Client: The target is a bacterial antitoxin SocA-like Panacea domain-containing protein: MGLRFDEAKATQAAGLILTLRGGKIHYLKLIKLLYLVDREALLRWGAPVTTDRYVSMDDGPVVSNIYSLITEDKQKPIWAKYISPPVGDYEVKLQTDNTPTDRLSRAEENLIREIYAQHGYKNRWDIVDYCHKLPEWQDPHGTSIPIHIRMILRAAGQDEDHINAVLRELRAMANADETLSGAF

The starting design is a 63-residue minibinder: SVEPALEYVLRQGRNKGAEAVKAKKPKLKEAFQELADLLNENFGLDAKKVIEEIEKKIDSLKN

Backbone model:
Amino acid sequence: MGLRFDEAKATQAAGLILTLRGGKIHYLKLIKLLYLVDREALLRWGAPVTTDRYVSMDDGPVVSNIYSLITEDKQKPIWAKYISPPVGDYEVKLQTDNTPTDRLSRAEENLIREIYAQHGYKNRWDIVDYCHKLPEWQDPHGTSIPIHIRMILRAAGQDEDHINAVLRELRAMANADETLSGAF
Amino acid sequence: SVEPALEYVLRQGRNKGAEAVKAKKPKLKEAFQELADLLNENFGLDAKKVIEEIEKKIDSLKN
Repeated sequence: MGLRFDEAKATQAAGLILTLRGGKIHYLKLIKLLYLVDREALLRWGAPVTTDRYVSMDDGPVVSNIYSLITEDKQKPIWAKYISPPVGDYEVKLQTDNTPTDRLSRAEENLIREIYAQHGYKNRWDIVDYCHKLPEWQDPHGTSIPIHIRMILRAAGQDEDHINAVLRELRAMANADETLSGAF
Repeated sequence: SVEPALEYVLRQGRNKGAEAVKAKKPKLKEAFQELADLLNENFGLDAKKVIEEIEKKIDSLKN
């Protein structure tokens, strides 16, 4: 039980990475960069940027709702406005001159830029190799294995009391969001 | 921390409009009571002051 996936916010995070890359990016690389963004946000302030869910796949951890937005034929009214389906060499492209960032805090935007500066130069397979070394990744042998937020926090060496506090706060936020669903 | 709740309020104000969010102030305060209680439990923050901070953020929303 966690925060509901926010397609608009996820689109803005992805759009910022695309802007930094020059307007197009291989979608495997996009997925890994977004995972690393959410991973670091969880470590720094106890909350993800994209509000996605995480799974171990053969090529490393995946932000699963965003992966589905890229790869599945489904309704994506916000995503599809700004980001193309994969074409040619499995690249996605910005379909507008820019993507808004007004759903990202200043800290979230800075973190995305920082993660891009650290990993954006890597080719997609070098990012995969990096992600395979993350302690929360489990080789799923052709399947997928959930990566729970507790596993991420524990992998980074946080103590159990801090982990429990972070998880309880996230649950309280998810409960509030569920209670307020449709209230406006 | 209280910041996720404050950001939630700002987001709803941008998405739904300041007046729509202000009209639902009691429901917002109720929905964040669990968070306020956890912040008191984990960090010693006064839960009433946490709710007051959320209320002030709601009241500060602009049209």

How does it sit?

Consultant: Its second helix lays Leu28, Ala31, Phe32, Leu35 and Leu38 along the target from Arg168 to Phe184. From its first helix, Tyr8 hydrogen-bonds to target Asp177 and Arg14 reaches the target loop at Asp102. All structures and binding effects here are computed, not measured. Each trial is compared with the parent, the best design so far.

Client: What is expected from arginine in place of Lys16?

Consultant: Binding is likely much impaired relative to the parent. Lys16 rests against Phe184, the target's last residue, and the variant has no reliable placement. Since the charge is kept, arginine's broader tip may be the difficulty.

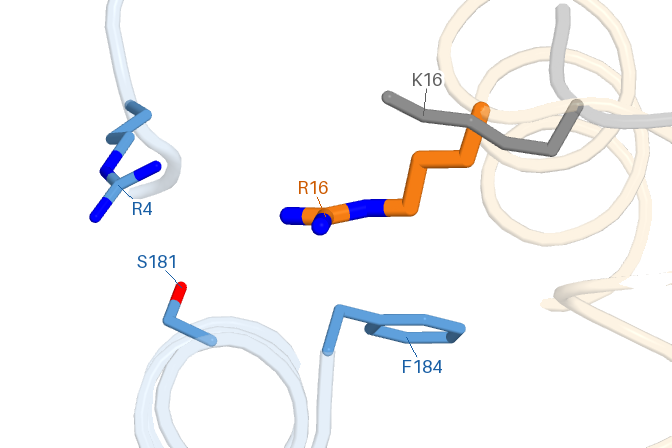
Arginine in place of Lys16 near target Arg4, Ser181 and Phe184, with the old side chain gray, the new orange and the target's residues blue. Dashes in these pictures mark polar contacts in a single prediction; the discussion ignores those that don't recur across predictions.

Client: Where does lysine in place of Tyr8, with methionine in place of Lys16, land?

Consultant: Far below the parent, by prediction, with no clear binding mode. Losing the ring that lies against target Asp177 and Leu180 could be costly, but either mutation may be responsible.

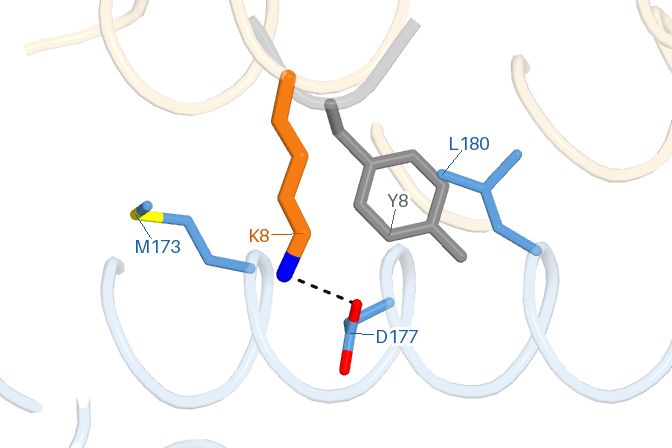
Lysine in place of Tyr8, with target Met173, Asp177 and Leu180.

Client: Would glutamine in place of Glu7, with arginine in place of Leu38, make a stronger or weaker candidate?

Consultant: Much weaker, the prediction suggests, and its position is uncertain. Glutamine removes a negative charge near target Glu108, but arginine puts a positive one where leucine meets target Arg168. That repulsion may outweigh any relief.

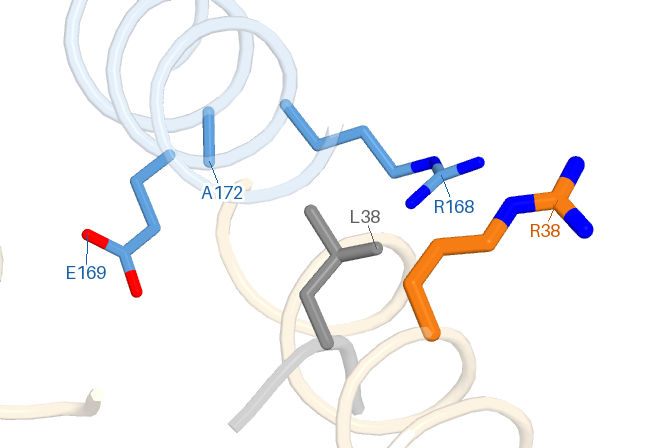
Arginine in place of Leu38, with target Arg168, Glu169 and Ala172.

Client: What should lysine in place of Leu35 do?

Consultant: It likely impairs binding severely, leaving no dependable pose. Leu35 nestles against target Glu169 and Ala172. Despite the nearby acid, this spot may be too enclosed for a charged group.

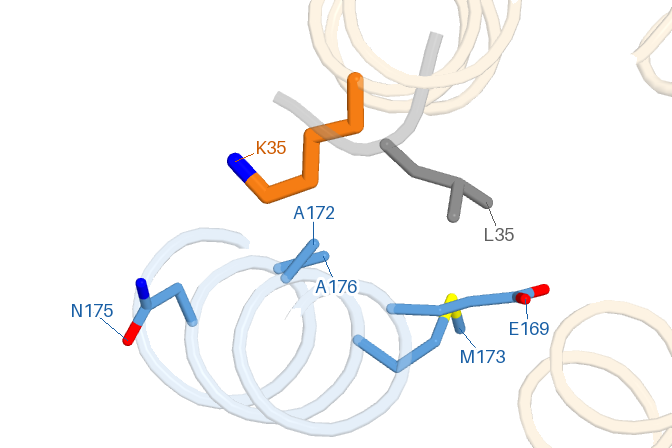
Lysine in place of Leu35, with target Glu169, Ala172, Met173 and Ala176.

Client: Where does lysine in place of Arg14, plus valine in place of Leu28, rank?

Consultant: Far below the parent, with no settled placement predicted. Arg14 hydrogen-bonds to the backbone of target Asp102, and Leu28 touches target Leu180 and Phe184. Both replacements have less reach, but their effects cannot be separated.

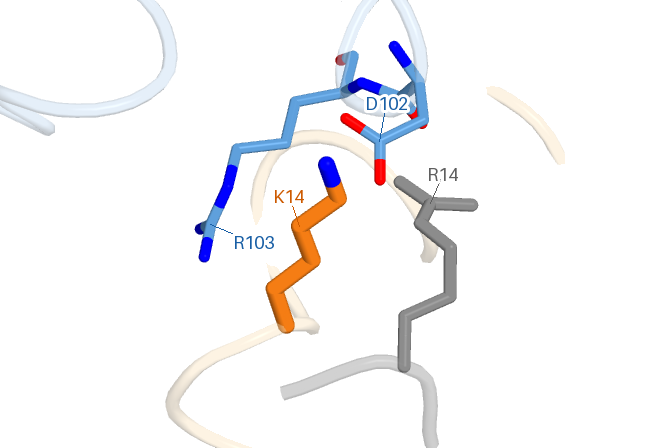
Lysine in place of Arg14, overlaid on the parent's pose, with target Asp102 and Arg103.

Client: Is tyrosine in place of Phe43 stronger or weaker?

Consultant: Stronger, as modelled, and it becomes the parent. Phenylalanine only grazes target Glu169, while tyrosine lies against it and hydrogen-bonds to it. A hydroxyl suits a carboxylate, which probably explains the gain. Binder Glu41 also picks up a salt bridge to target Arg168.

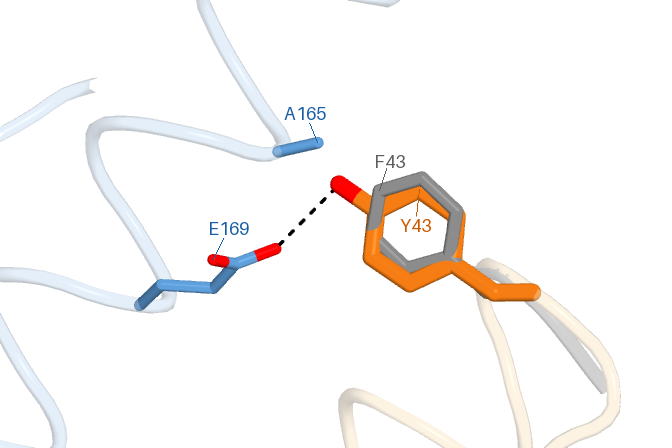
Tyrosine in place of Phe43, with target Ala165 and Glu169.

Client: What is the outlook for methionine in place of Val21 and asparagine in place of Lys27?

Consultant: Binding is likely much impaired, and the complex is poorly defined. In the parent, Val21 touches target Phe184 and Lys27 touches target Leu180. Short, polar asparagine may cover leucine poorly, or methionine may crowd the ring.

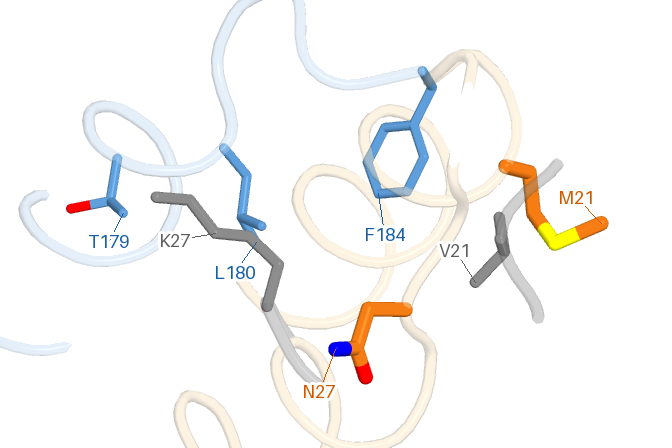
Asparagine in place of Lys27 and methionine in place of Val21, overlaid on the parent's pose, with target Thr179, Leu180 and Phe184.

Client: Where does phenylalanine in place of Asn15 land?

Consultant: Far below the parent in predicted binding, without a trustworthy pose. Asn15 hydrogen-bonds to target Arg103. A phenyl ring cannot keep that bond and may be too bulky here.

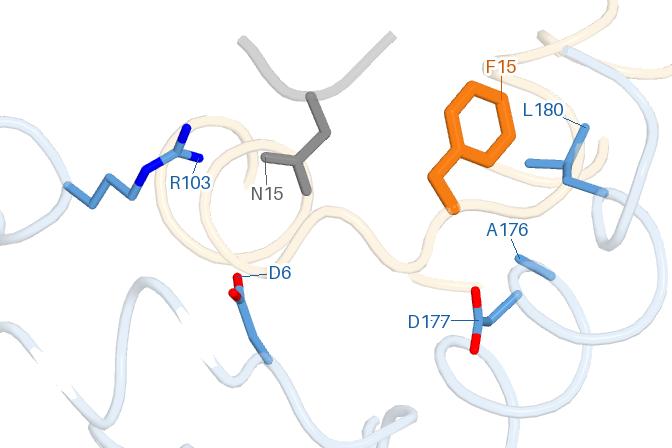
Phenylalanine in place of Asn15, overlaid on the parent's pose, with target Asp6, Arg103, Asp177 and Leu180.

Client: Would phenylalanine in place of Ala5, with tryptophan in place of Leu28, be stronger or weaker?

Consultant: Much weaker, by prediction. Phe5 gains packing against target Met173, but binder Pro4 loses it, and binder Ser1 loses its hydrogen bond to target Glu169. Trp28 keeps target Leu180 but gives up Phe184. Together, the larger rings seem to displace existing contacts.

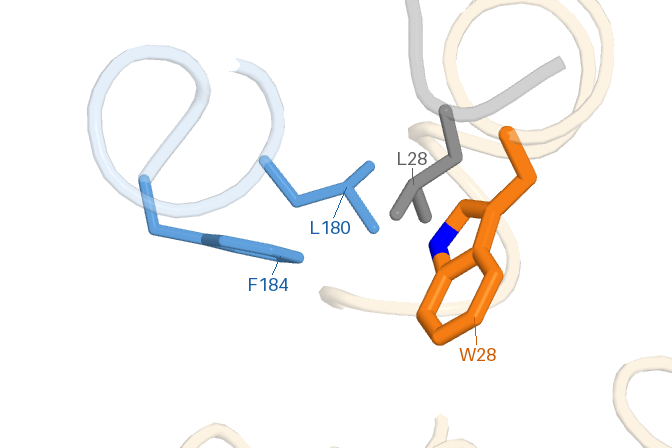
Tryptophan in place of Leu28, with target Leu180 and Phe184.

Client: What is expected from isoleucine in place of Glu7 and leucine in place of Lys27?

Consultant: Binding is likely improved, and both carry forward. Glu7 has no steady partner in the parent, whereas Ile7 rests against target Glu108 without a repelling charge. Leu27 keeps the contact with target Leu180, now with a wholly nonpolar side chain. Binder Pro4 and Leu10 also reach target Ala47 and Ser105, respectively. Neither mutation can take sole credit.

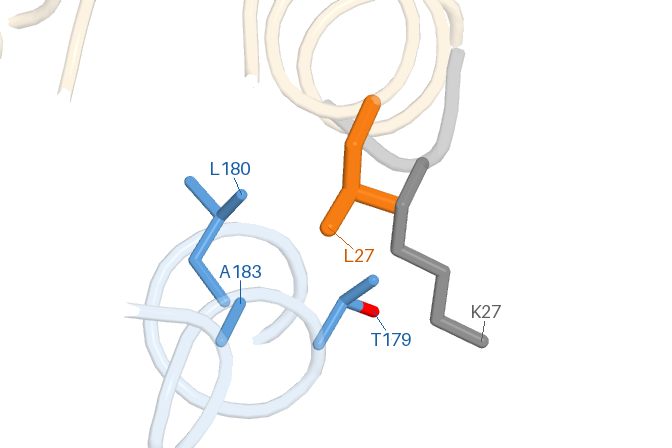
Leucine in place of Lys27, with target Thr179, Leu180 and Ala183.

Client: Where does isoleucine in place of Leu28 rank?

Consultant: Far below the parent, as computed. Both side chains touch target Leu180 and Phe184, so the local contacts do not explain it. Binder Tyr8 and Arg11 lose packing against target Leu3 and Asp6, perhaps because branching nearer the backbone shifts the fit.

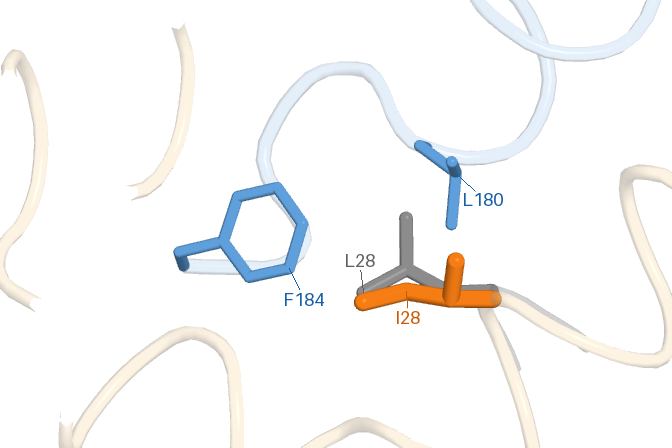
Isoleucine in place of Leu28, with target Leu180 and Phe184.

Client: Is leucine in place of Asn42 a stronger or weaker candidate?

Consultant: Weaker, the prediction suggests. Leucine still touches target Ala165 but cannot make asparagine's hydrogen bond to target Glu169. As at binder position 43, that acid seems to prefer a donor.

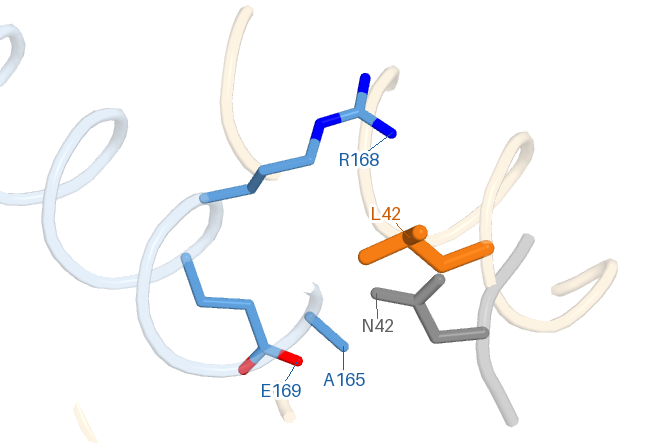
Leucine in place of Asn42, with target Ala165, Arg168 and Glu169.

Client: What should phenylalanine in place of Leu38 do?

Consultant: It likely impairs binding greatly, and no convincing arrangement emerges. Leu38 lies against target Arg168. Alongside the earlier trial with arginine here, this suggests limited room for larger side chains.

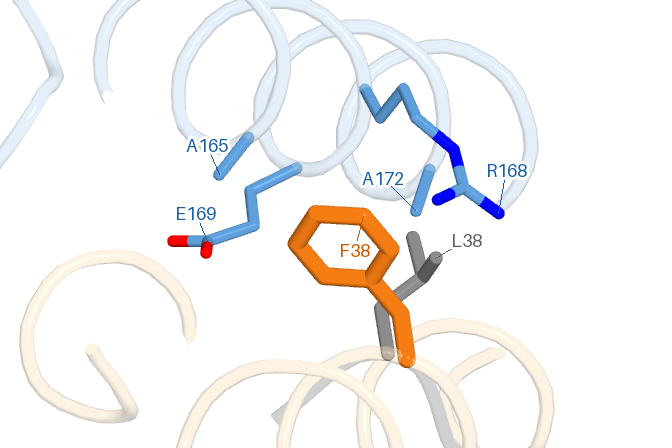
Phenylalanine in place of Leu38, overlaid on the parent's pose, with target Ala165, Arg168, Glu169 and Ala172.

Client: Where does alanine in place of Pro4, with isoleucine in place of Leu28, land?

Consultant: Below the parent, by prediction. Pro4 sits against target Ala47 and Met173, which alanine only brushes, while Ile28 keeps leucine's partners. Isoleucine alone fares worse than this pair, so the loss cannot be pinned on alanine.

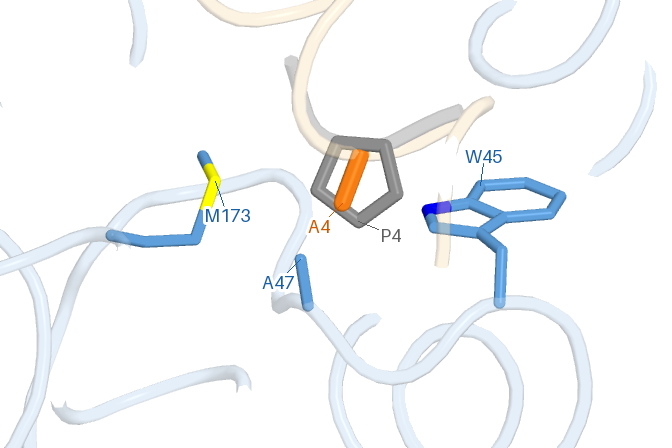
Alanine in place of Pro4, with target Trp45, Ala47 and Met173.

Client: Would histidine in place of Arg14 be stronger or weaker?

Consultant: Much weaker, as modelled. In this parent, Arg14 forms a salt bridge with target Asp102 and touches target Arg103. Histidine hydrogen-bonds to the backbone of that aspartate but loses both the bridge and the Arg103 contact, probably because it is shorter and mostly neutral.

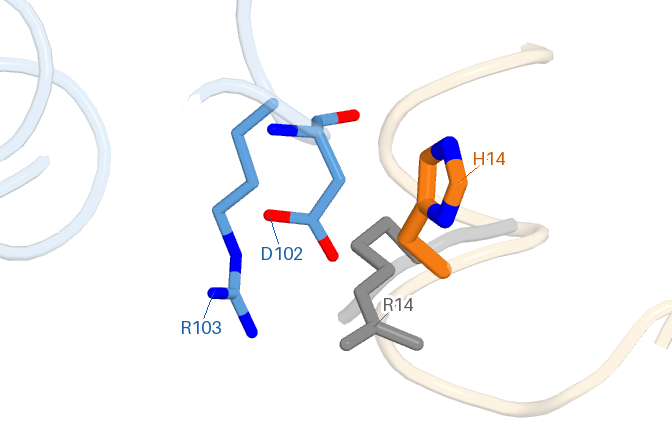
Histidine in place of Arg14, with target Asp102 and Arg103.

Client: What is the outlook for leucine in place of Gln12?

Consultant: Binding is likely improved, and this becomes the parent. Glutamine hardly reaches target Phe184, while leucine settles against it, plausibly a better match for a nonpolar ring. Binder Lys24 and Phe32 also gain contact with target Ala183 and Leu180, respectively.

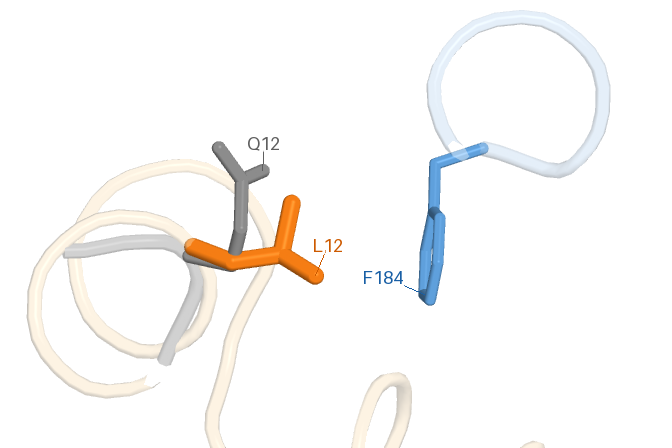
Leucine in place of Gln12, with target Phe184.

Client: Where does tryptophan in place of Val21 rank?

Consultant: Far below the parent, with no reliable docking predicted. Val21 already touches target Phe184, so a large ring may crowd it. That would also fit the paired trial with methionine here.

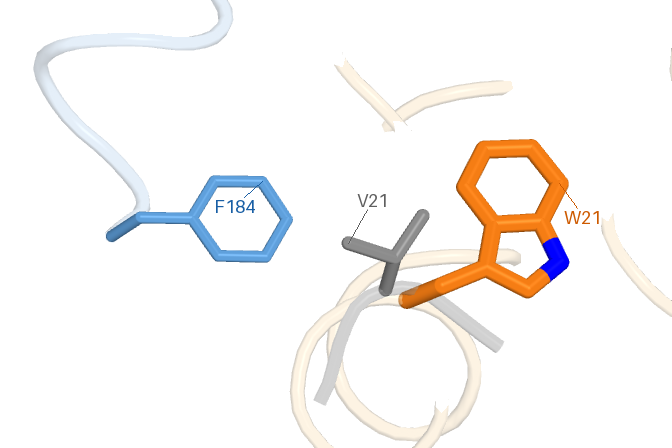
Tryptophan in place of Val21, overlaid on the parent's pose, with target Phe184.

Client: Is aspartate in place of Leu10 stronger or weaker?

Consultant: Stronger, by prediction, and it is kept. Aspartate retains leucine's contact with target Ser105, and adds a salt bridge to target Arg106 and a hydrogen bond to its backbone. A short acid appears well suited to this basic start of a target helix.

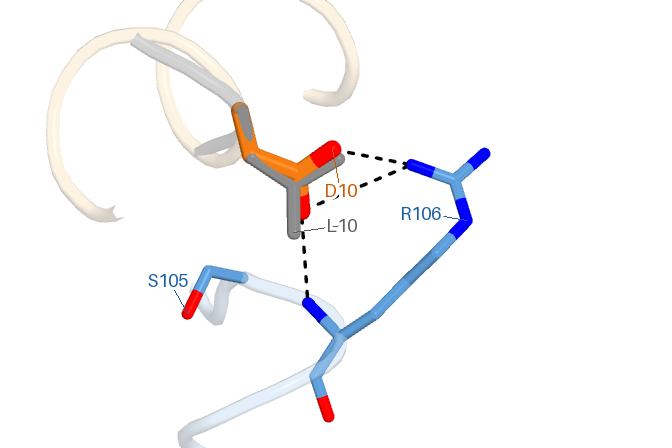
Aspartate in place of Leu10, with the old binder overlaid on the new pose beside target Ser105 and Arg106.

Client: Which design ranks highest overall?

Consultant: The one combining Ile7, Asp10, Leu12, Leu27 and Tyr43: SVEPALIYVDRLGRNKGAEAVKAKKPLLKEAFQELADLLNENYGLDAKKVIEEIEKKIDSLKN

It ranks far above the start in predicted binding, and its interface is modelled with confidence.

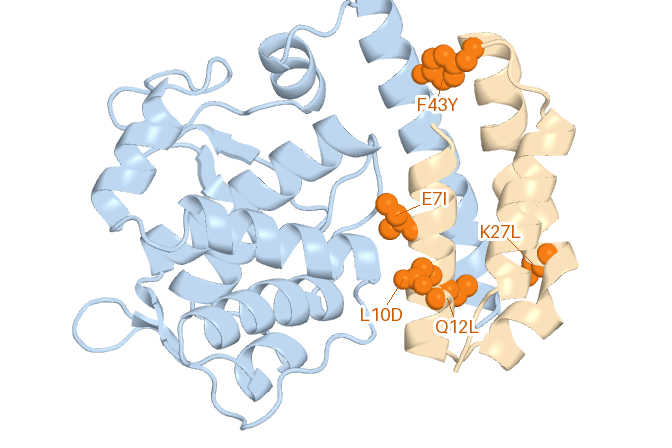
The whole final complex, with the target pale blue, the binder pale orange and the side chains that differ from the start as orange spheres.

Client: What does this target want from a binder?

Consultant: The predictions favor closely fitted nonpolar cover from target Met173 to Phe184. Binder Pro4, Tyr8, Leu12, Leu27, Leu28, Ala31 and Phe32 supply it, with Lys16 at the target's terminus. Around target Arg168 and Glu169, they favor leucines at binder positions 35 and 38, bordered by an acid at 41 and hydrogen-bond donors at 42 and 43.

Along target Asp102 to Glu109, they favor a nonpolar side chain at binder position 7, a short acid at 10, arginine at 14 and asparagine at 15. In the final design, Arg14 pairs with target Glu109 and Asn15 hydrogen-bonds to target Asp102. The preferences at binder positions 7 and 27 rest on paired mutations.

They disfavor bulky rings at binder positions 15, 21 and 38, lysine at 35 and loss of the donor at 42. Even conservative swaps, such as arginine at 16 or isoleucine at 28, can carry a large predicted cost.